The target is a bacterial stress protein.

Target sequence: MVEHLVILKFKPGTTSEQLETFLESAWGLRDKIEGIVDLSAGANYTERSQGFTHGVCVRFTDKAALDHYLPHPAHVEVVENCIKPIVDDIIVIDYEF

Starting minibinder: GEPLTPAALRVDRPLSDADQARVARLLLRTLRRVAGIDELPEYLVFRAKPDGSSWIYFAAPARVIRRFIRRLRREGYPAERDGFKV

In silico complex, binder last:
Amino acid sequence: MVEHLVILKFKPGTTSEQLETFLESAWGLRDKIEGIVDLSAGANYTERSQGFTHGVCVRFTDKAALDHYLPHPAHVEVVENCIKPIVDDIIVIDYEF
Amino acid sequence: GEPLTPAALRVDRPLSDADQARVARLLLRTLRRVAGIDELPEYLVFRAKPDGSSWIYFAAPARVIRRFIRRLRREGYPAERDGFKV
């Protein structure tokens, strides 16, 4: 399996509505893209994140499933419409288990 | 099967519907010549950006992607490969 871990920091002035839309759209990817074993997304509730406020975890069956996910129209839609307009920084870790 | 590699290409110009059709034909021609593949990728996504650039998302064999970028540049589409951030 592959774990795709994403943490995000958003621009000053990002609205609650924009964040809700981002989270809903990220969760919606579960039902739109084959090869996702599980997905979660949420707001950080602790103080150790160095200004990163949100996380997305996507578990895939294998590396090929992650490679299929990246250019998928549903994923591209979320990135282009919901993430890029409001994101300040992103850190990504991908690992096999 | 030959591994398919994800590609995100930035083209530094707008792509009209006619441009997109031409770009799709160039990709199919490249797939045929380089890899013997006679169909477009499962997904071929075009996105226009406010800065006037266009982005192209698909998956193909790595050697097809490299040849396609060269072909795009020759045909007046100033393309370069970028990465996926997420």
């Amino acid at each position: 399996m592959v774990e795709h871990l994403v943490i995000l920091k958003f621009k000053p002035g990002t609205t609650s509505e924009q964040l809700e839309t981002f989270l809903e759209s990220a969760w919606g990817l579960r039902d739109k893209i084959e090869g996702i074993v599980d997905l979660s997304a949420g707001a950080n509730y602790t103080e150790r994140s160095q200004g990163f406020t949100h996380g997305v975890c996507v578990r895939f069956t294998d590396k090929a499933a992650l490679d299929h996910y990246l250019p998928h129209p549903a994923h591209v839609e979320v990135v282009e419409n919901c993430i890029k307009p409001i994101v300040d920084d992103i850190i990504v870790i991908d690992y096999e288990f | 099967g030959e591994p398919l590699t994800p590609a995100a290409l930035r083209v530094d110009r707008p792509l009209s519907d006619a441009d997109q059709a031409r770009v799709a034909r160039l990709l199919l021609r490249t797939l045929r010549r380089v890899a013997g593949i006679d169909e477009l990728p499962e997904y071929l996504v075009f996105r226009a950006k406010p800065d006037g650039s266009s982005w192209i998302y698909f998956a193909a064999p790595a050697r097809v992607i490299r040849r396609f970028i060269r072909r795009l540049r020759r045909e007046g589409y100033p393309a370069e490969r970028d990465g996926f951030k997420v």

All structures and binding changes here come from a model's predictions for each variant, not from measurement.

What happens when the starting binder takes L4I, E42S and V86F? All three sit in loops. Leu4 grazes the target's Asp67 and Glu42 its His68, while Val86 rests on the target's Val79 and Ile90 and makes a backbone hydrogen bond to His75.

Prediction: Computed binding goes down, and the start remains the current lead. The model cannot place this candidate reliably, so no single replacement can be blamed.

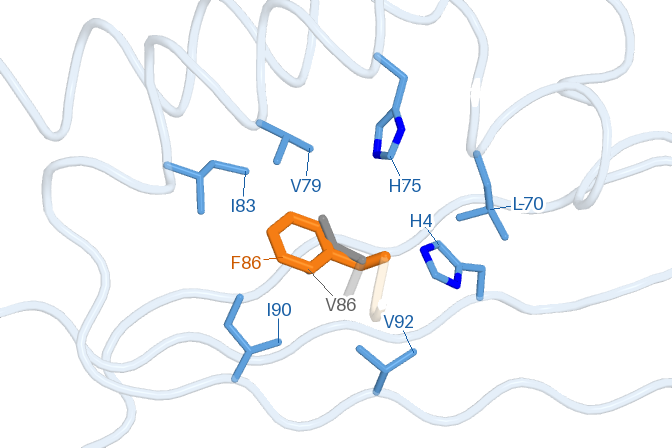
V86F near the target's His75, Val79 and Ile90, with the old side chain gray, the new one orange and target residues blue. The close-ups each come from a single predicted structure, whose polar contacts are dashed; some don't hold up in repeat predictions, and the text doesn't count them.

How do P6M, E42T and V86S fare? Pro6, in the binder's first strand, lies against the target's Asp67, Leu70 and Pro71. Glu42 and Val86 sit as before.

Prediction: The candidate ranks worse, with no dependable binding position. A small, polar serine may be a poor cover for the target's greasy Val79 and Ile90, though the other replacements could matter too.

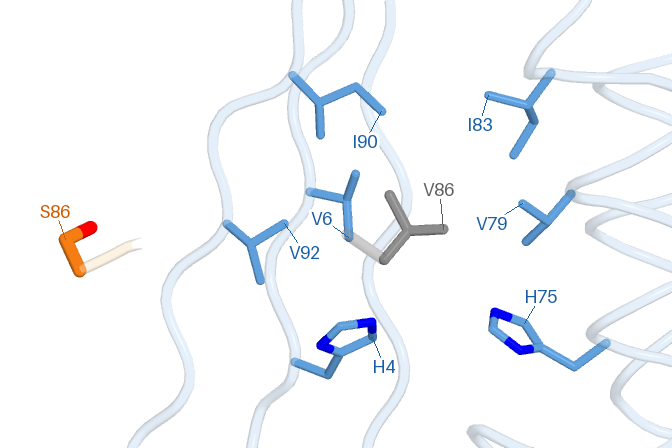
V86S, overlaid on the earlier design's pose, near the target's Val79 and Ile90.

What about Y43M with K49P? The binder's loop residue Tyr43 nestles against the target's His68, His72 and Pro73, hydrogen bonding to His72. Lys49, in the second strand, forms a salt bridge with the target's Glu80 but lies near its like-charged Lys84.

Prediction: Predicted affinity falls, and the arrangement of the complex is uncertain. Methionine lacks tyrosine's ring and hydroxyl, while proline removes the charge and may distort the strand.

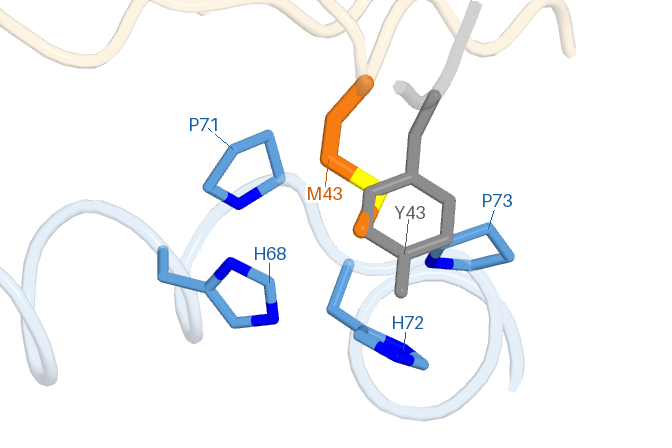
Y43M beside the target's His68, Pro71, His72 and Pro73.

What follows from Y57W, F84E and K85F? Tyr57, in the binder's third strand, contacts the target's Pro71 and Val76 and hydrogen bonds to Glu80. In the binder's terminal loop, Phe84 covers the target's Leu70 and Pro71, and Lys85 brushes Ile90 and Val92.

Prediction: This is a poorer predicted binder, without a trustworthy pose. Losing Tyr57's hydroxyl or putting a charge on a nonpolar patch could each be responsible.

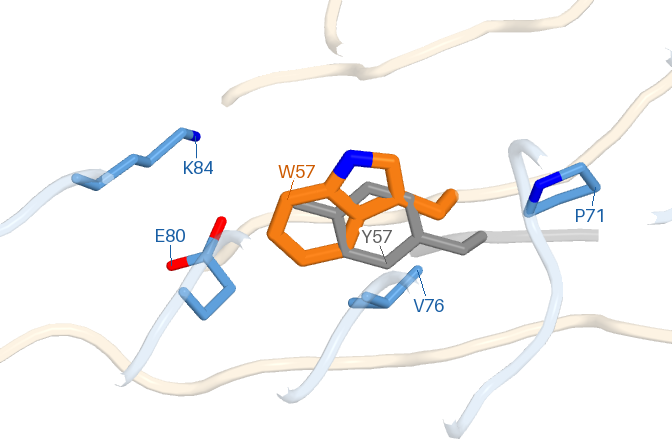
Y57W with the target's Pro71, Val76, Glu80 and Lys84.

How does F84E do alongside L4V instead? The binder's Phe84 lies on the target's Leu70 and Pro71, and Leu4 only skims Asp67.

Prediction: The pair is predicted to be harmful, and again no clear pose emerges. Since Leu4 makes so little contact, the likelier cause is a carboxylate replacing a ring on a hydrophobic surface.

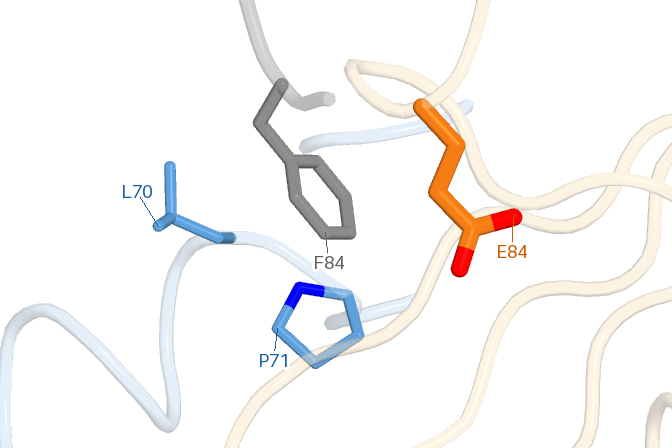
F84E, overlaid on the earlier design's pose, beside the target's Leu70 and Pro71.

What do K49Q and V86F do together? The binder's Lys49 pairs with the target's Glu80 close to its Lys84, and Val86 sits on the target's Val79 and Ile90.

Prediction: Predicted affinity rises, and this becomes the current lead. Gln49 hydrogen bonds to the target's Glu80, presumably without lysine's repulsion from Lys84. Phe86 reaches the target's Ile83 as well as Val79 and Ile90, apparently filling that patch more fully. The binder's Tyr57 also settles against Glu80 and gains a hydrogen bond to Lys84. The credit cannot be divided, but V86F evidently need not be what hurt the first candidate.

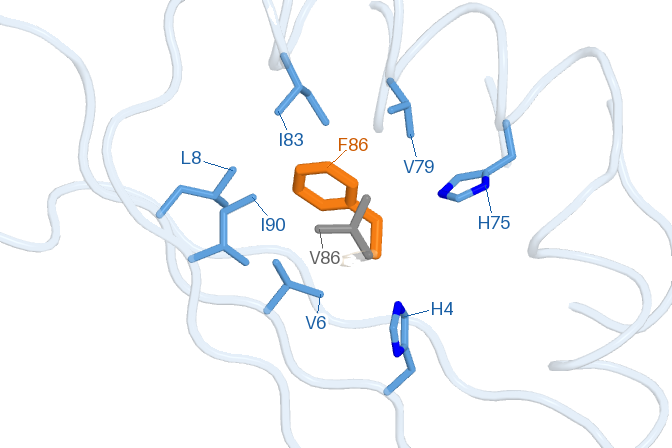
V86F among the target's Val79, Ile83 and Ile90.

How does this lead respond to R47E, A59V and F84Y? Arg47, in the binder's second strand, makes a salt bridge to the target's Glu77, leans on Glu80 and hydrogen bonds to Asn81. Ala59, in the third strand, grazes the target's Pro71, and Phe84 covers Leu70 and Pro71.

Prediction: Computed binding drops sharply, and the model finds no convincing pose. Glu47 would face the target's acidic Glu77 and Glu80, making repulsion plausible, although added bulk at 59 or 84 may contribute.

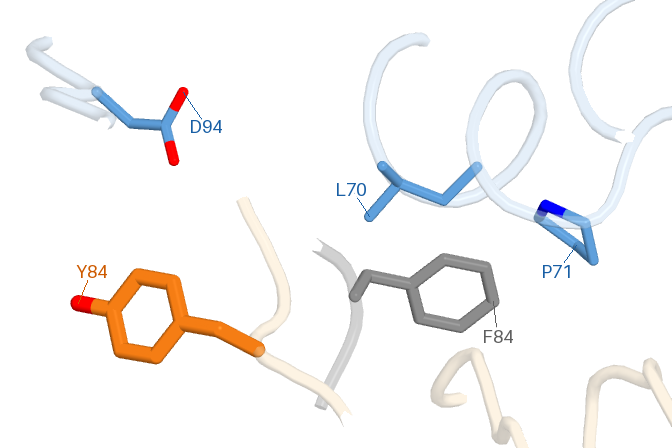
F84Y, overlaid on the earlier design's pose, near the target's Leu70, Pro71 and Asp94.

What is the effect of Q49M and A59I? The binder's Gln49 hydrogen bonds to the target's Glu80, and Ala59 just reaches Pro71.

Prediction: The candidate ranks far worse and cannot be placed with confidence. Methionine gives up the polar bond. Both candidates that enlarge Ala59 also do badly, suggesting limited room there.

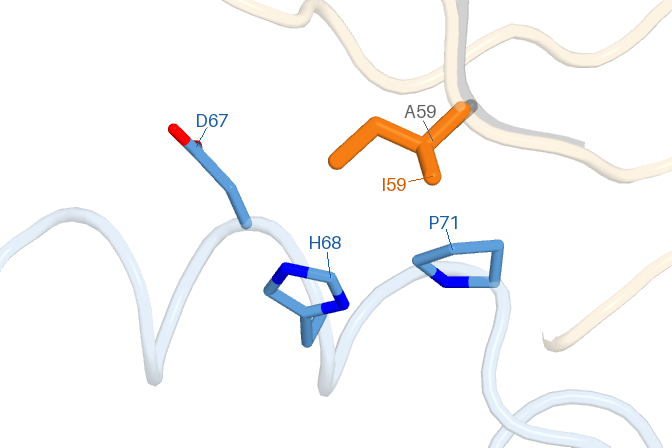
A59I near the target's Asp67, His68 and Pro71.

What about L4I, I65V and K85M? The binder's Leu4 skims the target's Asp67, and Lys85 its Ile90 and Val92. Ile65, in the second helix, has no lasting target contact.

Prediction: The set is predicted to be harmless but no help, so the current lead stays. Met85 settles on the target's Leu70, while Phe84 leaves Leu70 and Pro71 for Ile90. The binder's Val45 gains the target's Val76, and Phe86 a backbone hydrogen bond to His75. Gains and losses may cancel.

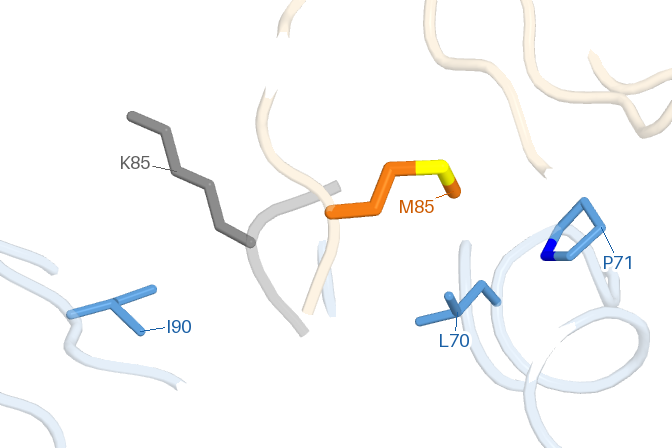
K85M with the target's Leu70, Pro71 and Ile90.

How do V23I, E42S and R47A fare? Val23, in the binder's first helix, makes no regular target contact. Glu42 brushes the target's His68, and Arg47 engages Glu77, Glu80 and Asn81.

Prediction: This is a poorer predicted binder. Ala47 still touches the target's Glu80, but the salt bridge and hydrogen bond are gone, and Ser42 drops away from His68. Those losses may matter when nothing offsets them.

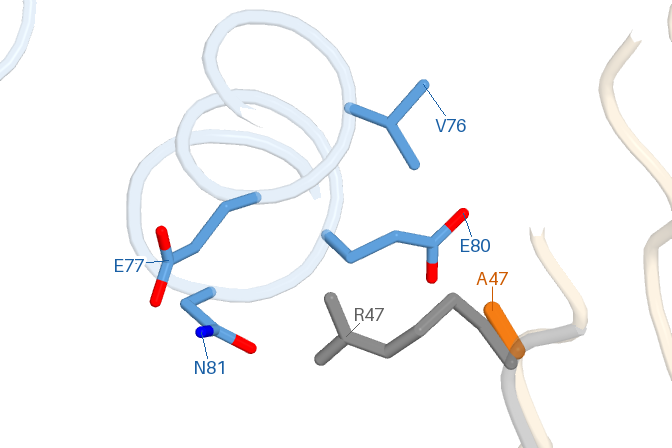
R47A facing the target's Val76, Glu77, Glu80 and Asn81.

What if R47A comes with A48P and K85M? The binder's Arg47 has those same partners, its strand neighbor Ala48 has no consistent one, and Lys85 grazes the target's Ile90 and Val92.

Prediction: Computed binding goes up, and the current lead now carries all three. Ala47 keeps contact with the target's Glu80, Met85 lies on Leu70, and the binder's Val45 gains Val76, while Phe84 leaves Pro71. Arginine's salt bridge is therefore dispensable here. Pro48 makes no steady contact but might stiffen the backbone. Since R47A and K85M each appeared earlier without a gain, the benefit may lie in the proline or the combination.

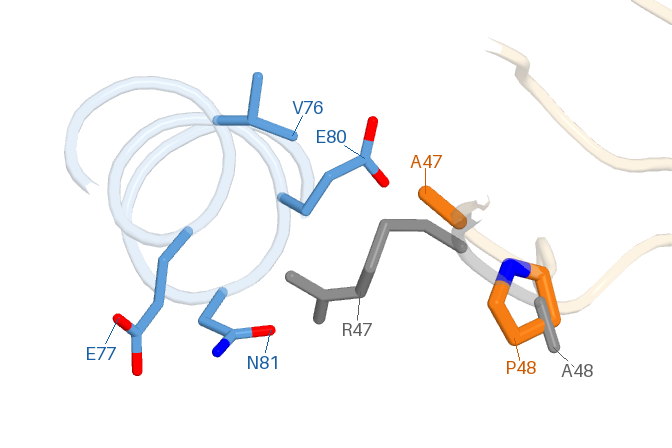
R47A and A48P near the target's Val76, Glu77, Glu80 and Asn81.

What happens with F84K and F86H? The binder's Phe84 now rests on the target's Ile90 and Val92. Phe86 covers the target's Val79, Ile83 and Ile90, with a backbone hydrogen bond to His75.

Prediction: Predicted affinity falls. Lys84 on the binder forms a salt bridge with the target's Asp89. His86 adds the target's Val6 and a backbone bond to His4, but loses Ile83. The new polar links apparently do not repay the lost hydrophobic cover.

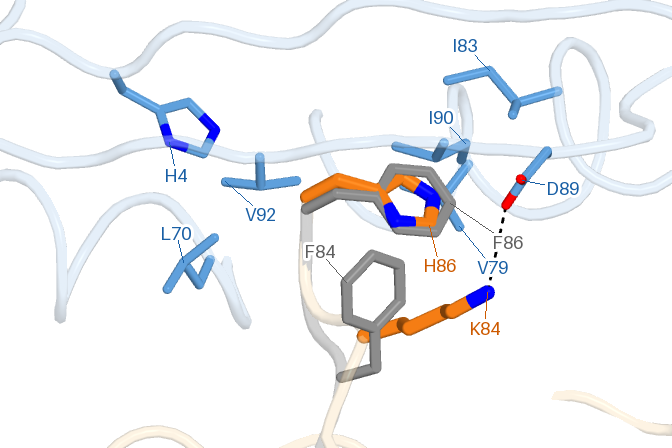
F86H and F84K near the target's His4, Val79, Ile83, Asp89 and Ile90.

How about Y43F and A47L? The binder's Tyr43 lies against the target's His68, His72 and Pro73, hydrogen bonding to both histidines. Ala47 touches the target's Glu80.

Prediction: The candidate ranks worse. Phe43 keeps the packing but loses the hydrogen bonds. Leu47 reaches the target's Val76, which the binder's Val45 gives up, and the Gln49 bond to Glu80 and Tyr57 bond to Lys84 disappear. The missing hydroxyl or crowding by leucine could explain the decline.

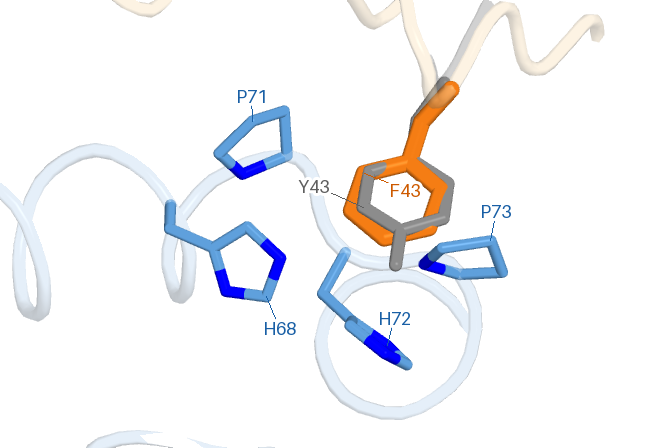
Y43F against the target's His68, Pro71, His72 and Pro73.

What do Y43E and Q49R bring? The binder's Tyr43 bonds to the target's His68 and His72, and Gln49 to its Glu80.

Prediction: The pair is predicted to be very harmful, leaving no reliable pose. Glutamate cannot reproduce the ring's packing, and arginine may restore the repulsion from the target's Lys84.

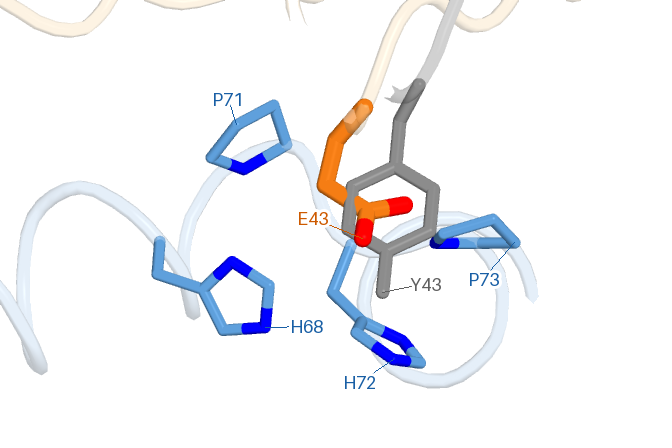
Y43E near the target's His68, Pro71, His72 and Pro73.

What results from Q49L, Y57L and F86V? The binder's Gln49 and Tyr57 both hydrogen bond to the target's Glu80, and Tyr57 also bonds to Lys84 and touches Pro71 and Val76. Phe86 spans the target's Val79, Ile83 and Ile90.

Prediction: Predicted affinity falls steeply, and the pose becomes doubtful. Leucines cannot satisfy the charged pair, and valine offers less hydrophobic surface, so several losses probably add up.

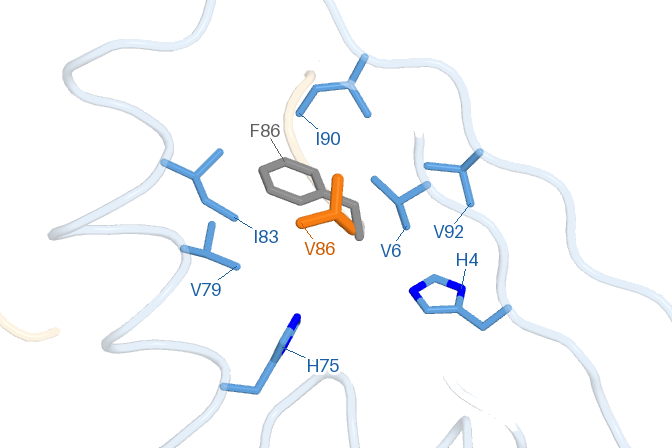
F86V near the target's His75, Val79, Ile83 and Ile90.

How do Y43F, A47I and F86L compare with the current lead? The binder's Tyr43 bonds to the target's His68 and His72, Ala47 touches Glu80, and Phe86 covers Val79, Ile83 and Ile90.

Prediction: Computed binding goes down. Leu86 retains that packing but loses the backbone bond to the target's His75. Phe43 adds the target's Pro71 but makes no hydrogen bonds, and Ile47 takes over Val76 from the binder's Val45. This echoes Y43F with A47L, again without separating the causes.

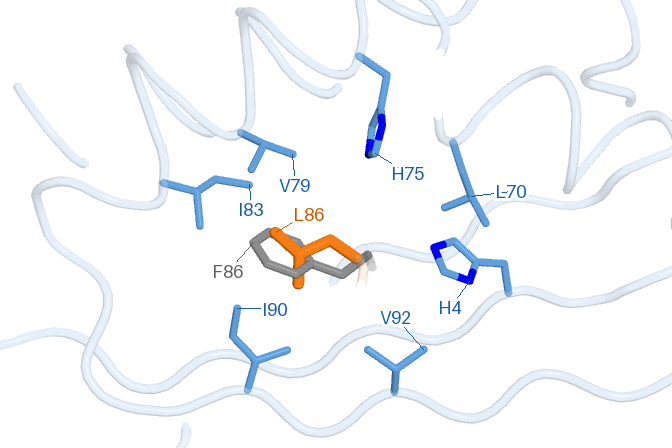
F86L among the target's His75, Val79, Ile83 and Ile90.

What about L4P, A35E and W55V? The binder's Leu4 skims the target's Asp67, and Trp55, in the third strand, skims its Lys84. Ala35, in the first helix, has no regular target contact.

Prediction: This is a better predicted binder and becomes the current lead. The replaced positions touch the target no more than before, but the binder's Asp82 gains a salt bridge to Lys84, and Tyr43 reaches Pro71. The effect seems indirect. Removing tryptophan's bulk might let Asp82 approach, though no replacement is tested alone.

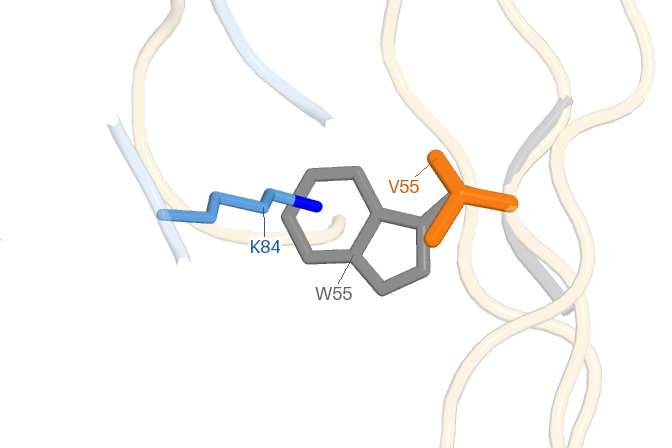
W55V beside the target's Lys84.

What do P6N and Y43L do? The binder's Pro6 rests on the target's Asp67 and Leu70. Tyr43 hydrogen bonds to the target's His68 and fits against His68, Pro71, His72 and Pro73.

Prediction: The candidate ranks far worse. Asn6 keeps proline's partners and adds a hydrogen bond to the target's Asp67. Leu43 keeps tyrosine's partners but loses its hydrogen bond, and the binder's Phe84 slips off the target's Val92. These changes hardly explain so large a drop, though the lost aromatic ring or proline's rigidity may matter.

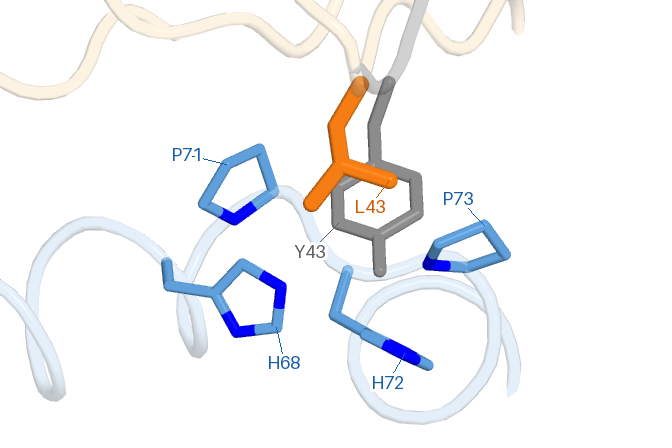
Y43L against the target's His68, Pro71, His72 and Pro73.

The best design carries L4P, A35E, R47A, A48P, K49Q, W55V, K85M and V86F. It is a far better predicted binder than the start, with a confidently modelled interface.

Final sequence: GEPPTPAALRVDRPLSDADQARVARLLLRTLRRVEGIDELPEYLVFAPQPDGSSVIYFAAPARVIRRFIRRLRREGYPAERDGFMF

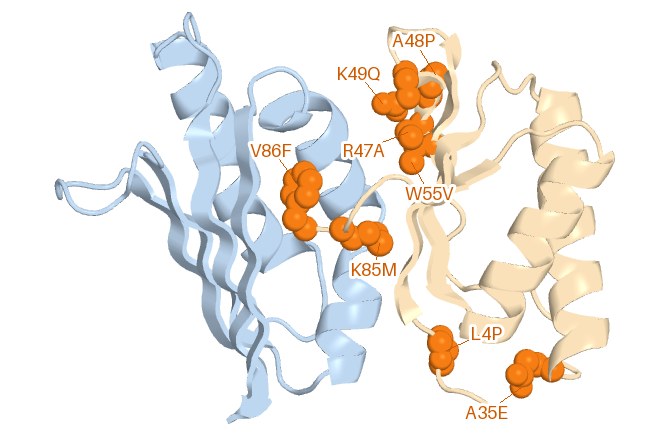
The whole final complex, with the target pale blue, the binder pale orange and side chains that differ from the start as orange spheres.

For this target, the predictions favor hydrophobic cover combined with well-placed polar groups. The binder's terminal loop supplies much of the cover: Phe86 on the target's Val79, Ile83 and Ile90, Phe84 on Ile90 and Val92, and Met85 on Leu70. Phe86 also makes backbone hydrogen bonds to the target's His4 and His75. Along the target's helical surface, the binder's Pro6 sits on Asp67 and Leu70, and Val45 on Pro73 and Val76. Tyr43 offers a ring and a hydroxyl to the target's stretch from His68 to Pro73, and every candidate replacing it ranks worse. The target's Glu80 and Lys84 suit neutral hydrogen bonders, the binder's Gln49 and Tyr57, with Asp82 pairing with Lys84.

The predictions disfavor charge at binder position 84, small or polar side chains at 86, loss of the tyrosines, and positive or nonpolar residues at 49. They also disfavor glutamate or branched hydrophobic residues at 47, and anything bulkier than alanine among the residues tried at 59. Because every candidate combines replacements, these preferences are inferred from patterns rather than established one residue at a time.